# Pairing a minibinder with the strand edges of desulfoferrodoxin

This site on Clostridium desulfoferrodoxin is mostly β-strand. A binder must satisfy exposed backbone hydrogen-bonding groups while covering nonpolar side chains that lie among charged ones.

Target sequence: MNNDLSIYVSKNSGTAVLLLQGNGTDLTCGSEPMAKIVANTTDAAQEKHVPHITKNGNNIDVSVGSVEHPMTPEHFIEWIILVSGDRLEMAKLTPDMKPRAQFHNVTSGTVYAYCNLHSLWKADI

Starting 64-residue minibinder: GPDRDVTVEVRRAADGSPSPDPTNLRLTRREARVLPDGQVQWTFTFERVPDANADNIPIIVIRR

The two are predicted to dock like this:
Amino acid sequence: MNNDLSIYVSKNSGTAVLLLQGNGTDLTCGSEPMAKIVANTTDAAQEKHVPHITKNGNNIDVSVGSVEHPMTPEHFIEWIILVSGDRLEMAKLTPDMKPRAQFHNVTSGTVYAYCNLHSLWKADI
Amino acid sequence: GPDRDVTVEVRRAADGSPSPDPTNLRLTRREARVLPDGQVQWTFTFERVPDANADNIPIIVIRR
Repeated sequence: MNNDLSIYVSKNSGTAVLLLQGNGTDLTCGSEPMAKIVANTTDAAQEKHVPHITKNGNNIDVSVGSVEHPMTPEHFIEWIILVSGDRLEMAKLTPDMKPRAQFHNVTSGTVYAYCNLHSLWKADI
Repeated sequence: GPDRDVTVEVRRAADGSPSPDPTNLRLTRREARVLPDGQVQWTFTFERVPDANADNIPIIVIRR
């Protein structure tokens, strides 16, 4: 089981969906085909976007990134997601929060973060 | 609140249209966790199990 996370967006409406399983090549929003977002491909500061992961006993502490990302209404980390085998956990963030999350009882997997301006980023645990 | 923007849907693999069949994939837990610094983390837990109908694609709508 891979830990890939597939996110698809509608260019025209801004609708974004996350696939829990399967392939999204035929997904549409109305009649518009949706496009897959690819992690770690945006030309922006990696130190502020790539999740920084610290193991803490049986848990992980995540910050985005090793240098703290801005959290304003116009520019923020919208969510942090853990993918570990069959398990997906989403921490939903708002601009009044720090860009941090804790996930319990996990030793392997991939952590994703989404910036509203600079798209999707990931790091392995 | 923030949970209004998180919904689970099922789509057909053939064309991505809404499926009438319910998914076996679920939002299994919605919880608030208090982090060490006092910040509240709203966590939504999903299981990534295959749908019993191979024609289905279970999705989370994260932004409308």

Initially, binder strand 3 pairs with target Leu88, Met90 and Lys92, and strand 4 with target Ala16, Leu18 and Leu20. All structures and effects here come from computational prediction and assessment of the interface, not from experiment. Each variant alters the binder and is compared with the parent, the best design so far.

## p.Ile62Thr and p.Arg64Pro

Together, p.Ile62Thr and p.Arg64Pro are predicted to weaken binding greatly. Binder Ile62 packs against target Ile7, Ala16 and Trp79, while Arg64 only grazes the surface. The variant cannot be placed reliably, so lost nonpolar packing is only a possible cause. The starting design remains the parent.

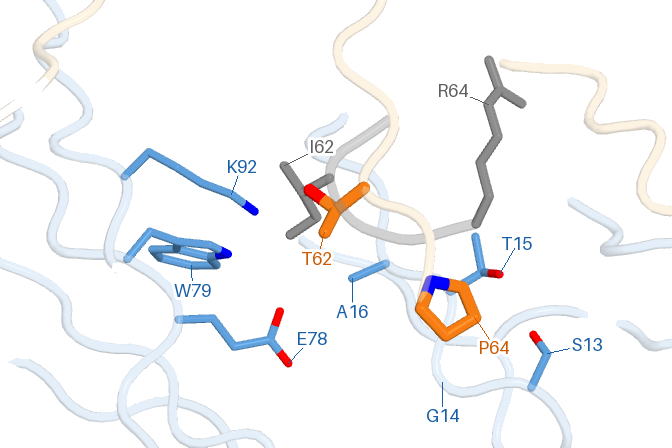
p.Ile62Thr and p.Arg64Pro near target Ala16, Glu78 and Trp79, with old side chains gray, new ones orange and target residues blue. In every panel, a dashed line is a polar contact in that particular model; the description keeps to bonds found in a majority of the models.

## p.Asn24Ala and p.Val49Ile

This variant scores far above the parent and replaces it. Binder Ala24 only brushes target Gln21, and Ile49 makes no lasting contact, so local chemistry explains little. The pose shifts, however: strand 3 slides along the target, and binder Trp42 now pairs with target Met90 instead of Lys92.

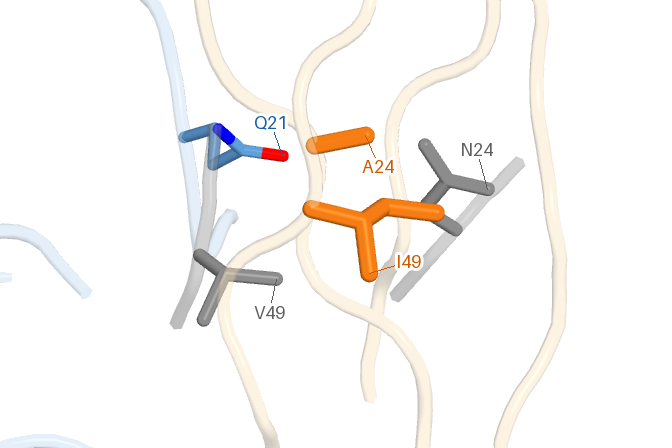
p.Val49Ile and p.Asn24Ala near target Gln21, with the old binder overlaid on the new pose.

## p.Trp42Tyr, p.Thr45Asp and p.Pro58Leu

These substitutions are predicted to stabilize the complex greatly, and all are carried forward. In strand 4, Leu58 has the backbone NH that proline lacks, and adds a hydrogen bond with target Gln21 while still packing on Leu20. In strand 3, Tyr42 keeps target Met90 and also reaches Lys92. Binder Asp45, like threonine, rests against target Arg87, now with a complementary charge. Any of them may contribute.

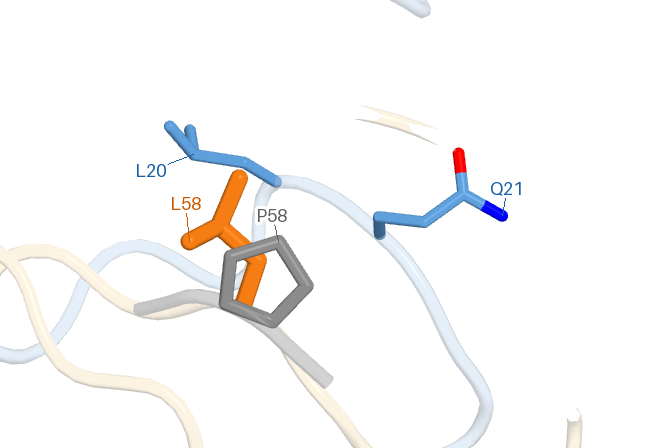
p.Pro58Leu beside target Leu20 and Gln21.

## p.Phe44His and p.Asn56Gly

The pair is expected to hurt badly. Binder Phe44 pairs with and packs on target Leu88, whereas the more polar His44 takes Met90, as in the starting alignment. Position 56 hardly touches the target either way, so slippage of strand 3 is a plausible cause.

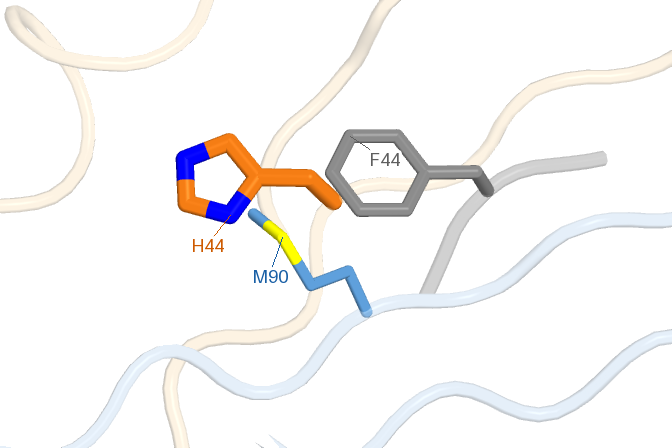
p.Phe44His beside target Met90, with the old binder overlaid on the new pose.

## p.Val40Tyr and p.Leu58Pro

Combining p.Val40Tyr with p.Leu58Pro scores below the parent. Binder position 40 keeps its backbone bond with target Lys92. Pro58 loses the bond with target Gln21 and the packing on Leu20, supporting the inference that leucine serves this strand better.

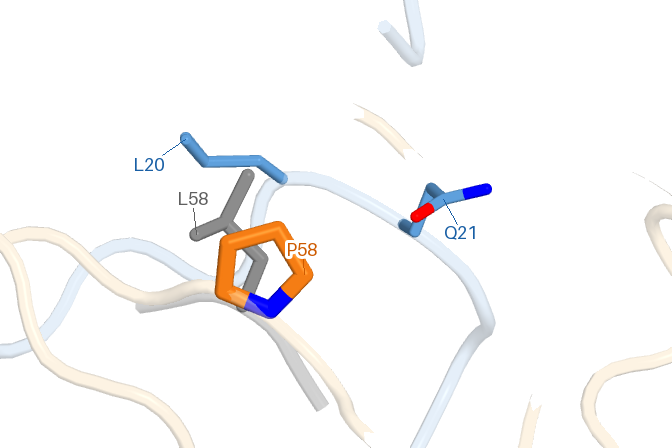
p.Leu58Pro beside target Leu20 and Gln21.

## p.Arg48Asn, p.Ile62Leu and p.Arg64Leu

This set is computed to be highly unfavorable. Replacing the binder's arginines removes the salt bridges from position 48 to target Asp86 and from 64 to Glu78. Binder Leu62 packs only on target Trp79, where isoleucine also covers Ala16, Leu18, Met90 and Lys92. The electrostatic and packing losses cannot be separated.

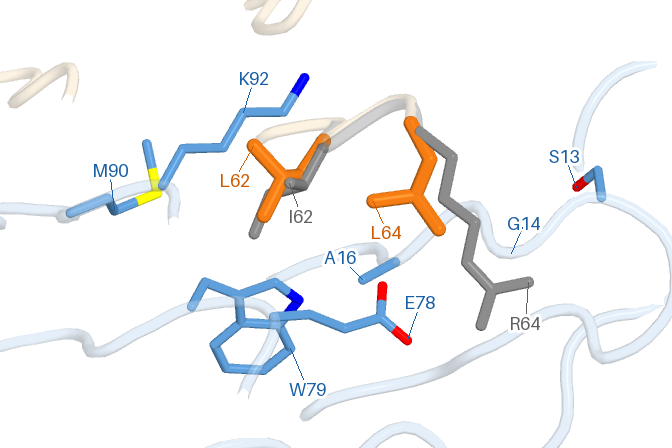
p.Ile62Leu and p.Arg64Leu near target Ala16, Glu78, Trp79 and Met90.

## p.Leu58Gln and p.Arg64Asn

These changes are predicted to weaken binding sharply. Binder Gln58 keeps its backbone bonds, but its polar side chain leaves target Leu20 for Gln21. Neutral Asn64 gives up the salt bridge to target Glu78. Preserved strand pairing appears insufficient on its own.

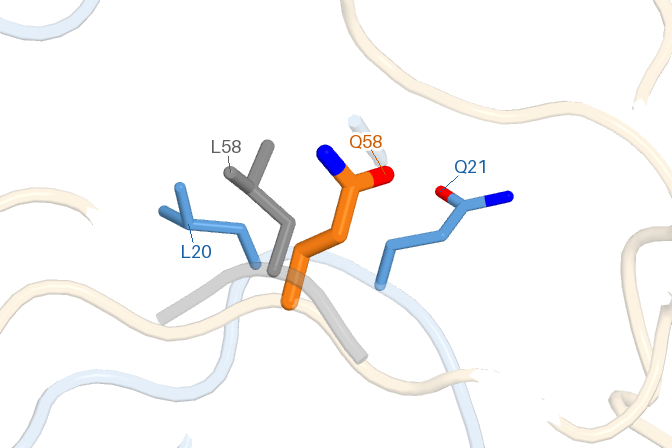
p.Leu58Gln beside target Leu20 and Gln21.

## p.Thr23Val and p.Ile57Ser

Together, p.Thr23Val and p.Ile57Ser are expected to hurt. Binder Ser57 trades packing on target Leu19 and Gly22 for a hydrogen bond to the Asn23 backbone, and binder Val23 loosens its contact with target Gln21. The new bond apparently does not repay the lost packing.

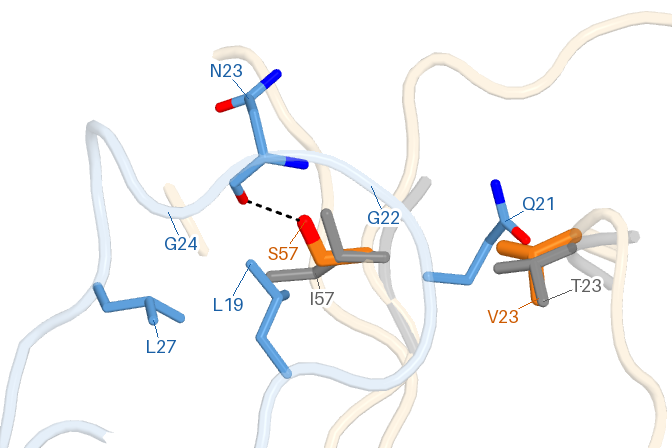
p.Ile57Ser and p.Thr23Val near target Leu19, Gln21, Gly22 and Asn23.

## p.Ala13Arg, p.Phe44Leu and p.Ile57Val

The variant scores below the parent. Binder Leu44 preserves phenylalanine's contacts with target Leu88, and Arg13, in a loop, finds no steady partner. Val57, one carbon shorter than isoleucine, only skims target Leu19 and Gly22, suggesting that reach matters here.

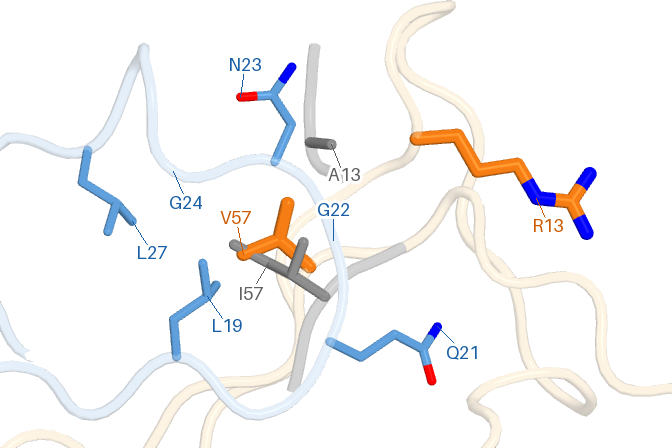
p.Ile57Val and p.Ala13Arg near target Leu19, Gly22 and Asn23.

## p.Ile62Lys and p.Arg64Ser

A large destabilization of the complex is predicted for this pair. Binder Lys62 abandons the patch around target Trp79 and the pairing with Ala16, while Ser64 loses target Glu78. Both hydrogen-bond to target Lys92 in a shifted pose. A charged side chain probably suits that largely nonpolar patch poorly.

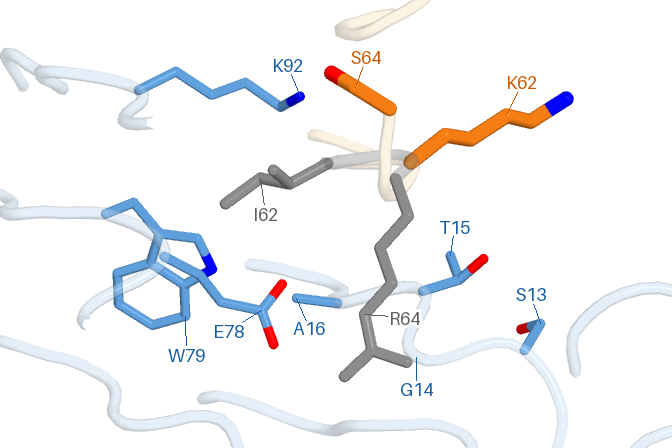
p.Ile62Lys and p.Arg64Ser near target Ala16, Glu78, Trp79 and Lys92.

## p.Ala13Val, p.Arg33Met and p.Tyr42Phe

This combination is computed to be unfavorable. Binder Phe42 keeps tyrosine's contacts with target Met90 and Lys92, and positions 13 and 33 lose only glancing ones. The cause may be indirect: binder Arg29 approaches the like-charged target Arg87, and binder Thr43 loses its hydrogen bond to target Glu89.

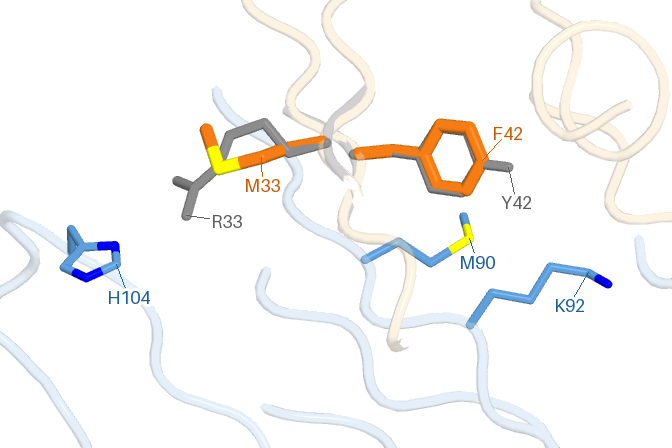
p.Tyr42Phe and p.Arg33Met near target Met90, Lys92 and His104.

## p.Tyr42Trp, p.Asn56Asp and p.Ile62Leu

Weaker binding is predicted for this variant. Binder Trp42 retains target Met90 and Lys92, and Asp56 gains a backbone hydrogen bond to target Gln21. Leu62 covers most of isoleucine's patch but misses target Lys92. Both leucine variants pack less extensively there, hinting that side-chain shape matters.

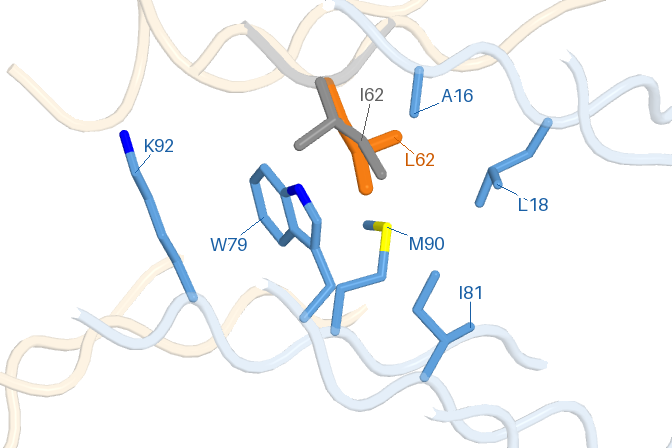
p.Ile62Leu among target Ala16, Leu18, Trp79, Met90 and Lys92.

## p.Gly38Ala and p.Asp45Phe

Pairing p.Gly38Ala with p.Asp45Phe is expected to hurt. Binder Phe45 lies against target Glu89 instead of Arg87, exchanging a charge-matched contact for a ring beside a carboxylate, plausibly a poorer fit. Binder position 38 loses only a faint touch on target Met97.

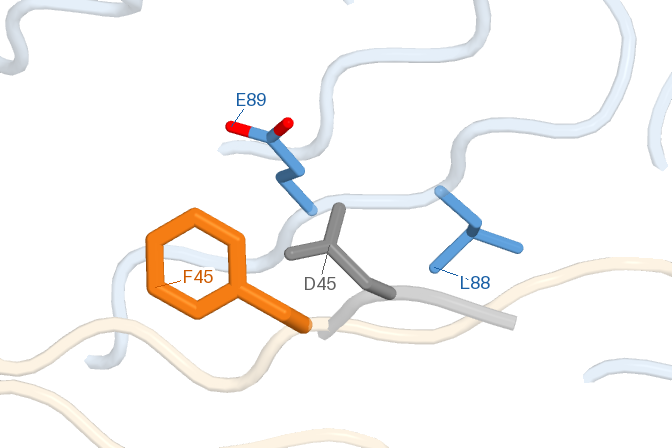
p.Asp45Phe near target Leu88 and Glu89, with the old binder overlaid on the new pose.

## p.Asp3Glu, p.Gln41Arg and p.Leu58Val

The variant scores about level with the parent, which is retained. Binder Arg41 keeps glutamine's contacts with target Gln102 and Phe103 and adds a salt bridge to Glu89, but binder Thr43 loses its bond to that glutamate, perhaps offsetting the gain. Val58 preserves both strand pairing and packing on target Leu20. Binder position 3 stays clear of the interface.

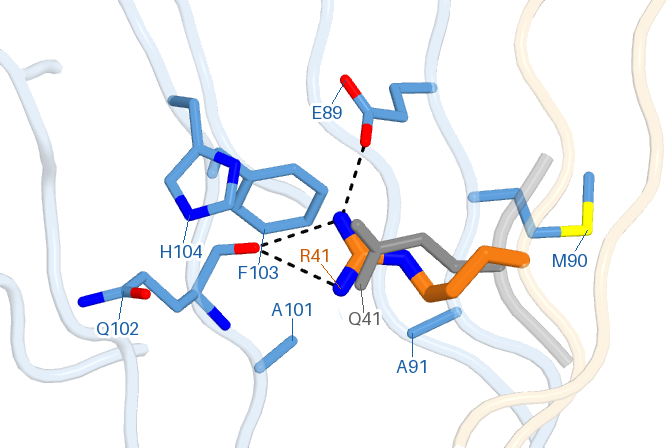
p.Gln41Arg near target Glu89, Ala91, Gln102 and Phe103.

## p.Phe46Arg and p.Arg63Pro

These substitutions are predicted to destabilize the complex severely. Binder Phe46 packs on target Met1, Leu20 and Asp86. Arginine loses Met1 and puts a charge near Leu20, which a new hydrogen bond to target Gly85 may not offset. Binder Pro63 keeps the backbone bond to target Lys92, though it could constrain the tail.

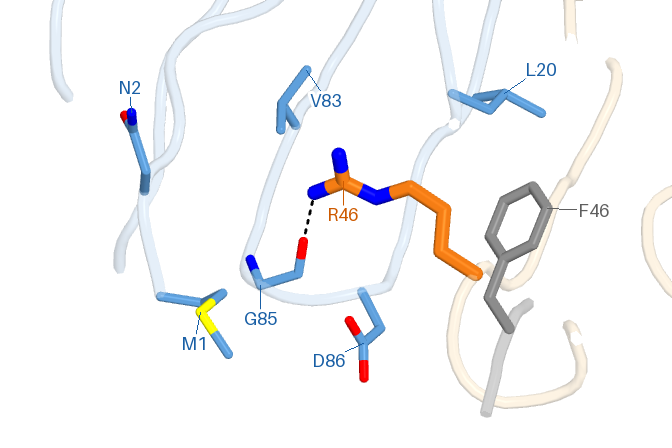
p.Phe46Arg near target Met1, Leu20, Gly85 and Asp86.

## p.Ala24Lys and p.Arg48Lys

This pair is computed to be roughly neutral, and the parent stays. Binder Lys48 preserves the salt bridge to target Asp86, suggesting that either cation serves. Binder Lys24 adds packing and a backbone hydrogen bond at target Gln21 without evident net benefit.

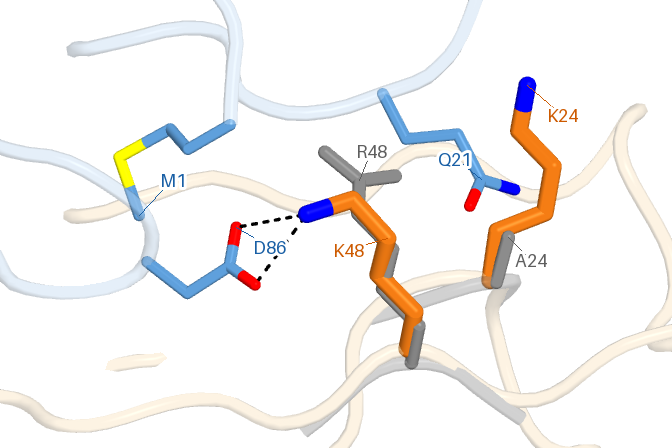
p.Arg48Lys and p.Ala24Lys near target Met1, Gln21 and Asp86.

## p.Gln41Glu, p.Asp45Phe and p.Arg48Met

Together these score far below the parent. Binder Met48 packs on target Leu20 and Leu88 but cannot form the salt bridge to Asp86. Binder Glu41 leaves target Phe103, and Phe45 again moves from target Arg87 to Glu89. The pose shifts toward the starting alignment, perhaps because these charge matches help hold strand 3 in place.

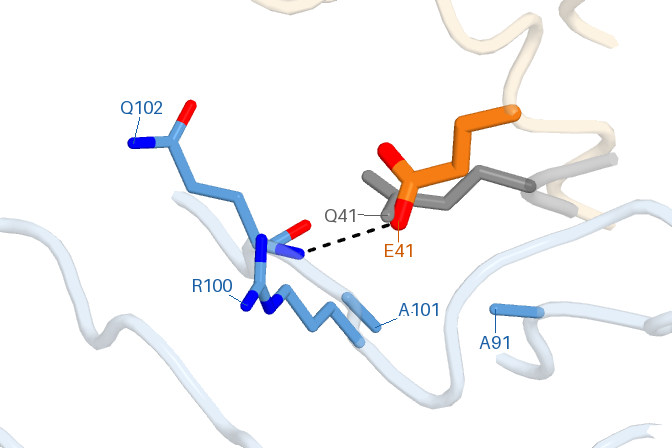
p.Gln41Glu near target Ala91, Ala101 and Gln102, with the old binder overlaid on the new pose.

## p.Phe44Tyr, p.Ile57Pro and p.Leu58Asn

This variant is predicted to weaken binding considerably. Binder Tyr44, like histidine earlier, moves from target Leu88 to Met90. In strand 4, Pro57 barely reaches target Leu19, and Asn58 loses the packing on target Leu20 and the bond with Gln21. Both strands are disturbed, so no single cause stands out.

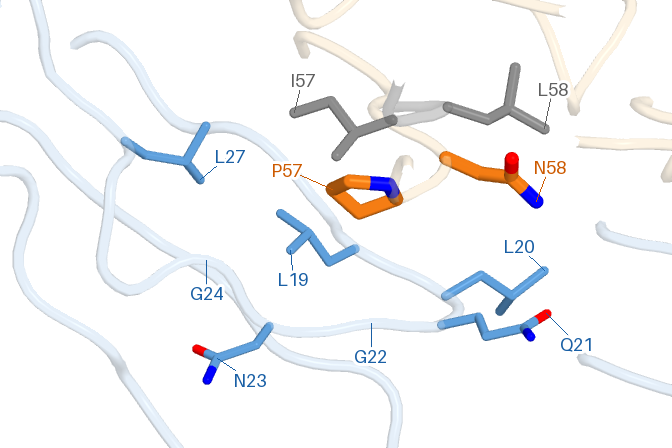
p.Leu58Asn and p.Ile57Pro near target Leu19, Leu20, Gln21 and Gly22.

## What the predictions favor

The best design carries p.Asn24Ala, p.Trp42Tyr, p.Thr45Asp, p.Val49Ile and p.Pro58Leu. It scores far above the start, and its interface is predicted with confidence.

Final sequence: GPDRDVTVEVRRAADGSPSPDPTALRLTRREARVLPDGQVQYTFDFERIPDANADNILIIVIRR

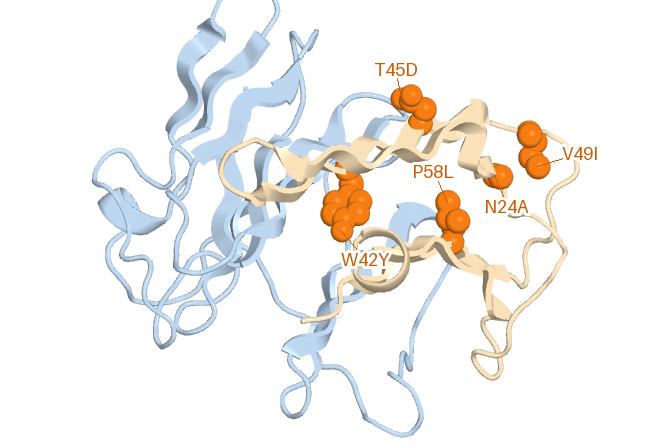
The final complex, with the target pale blue, the binder pale orange and side chains that differ from the start as orange spheres.

Because every variant combines substitutions, individual preferences are inferences. On strand 3, the predictions favor binder positions 40, 42, 44 and 46 pairing with target Lys92, Met90, Leu88 and Asp86, respectively. The best design uses tyrosine at 42 and phenylalanine at 44 and 46, with aspartate at 45 against target Arg87.

On strand 4, they favor nonpolar side chains: isoleucine at 57 against target Leu19, leucine or valine at 58 against Leu20, and isoleucine at 62 beside Trp79. Binder Ile59 and Ile60, never varied, complete this packing. Flanking these strands, the models favor arginine or lysine at 48 for target Asp86, and arginine at 64 for Glu78.

The predictions argue against proline at 57 or 58, polar or charged replacements at the nonpolar anchors, phenylalanine at 45, and removing either flanking positive charge. They also disfavor histidine or tyrosine at 44, both of which accompany a slip of strand 3 toward its starting alignment.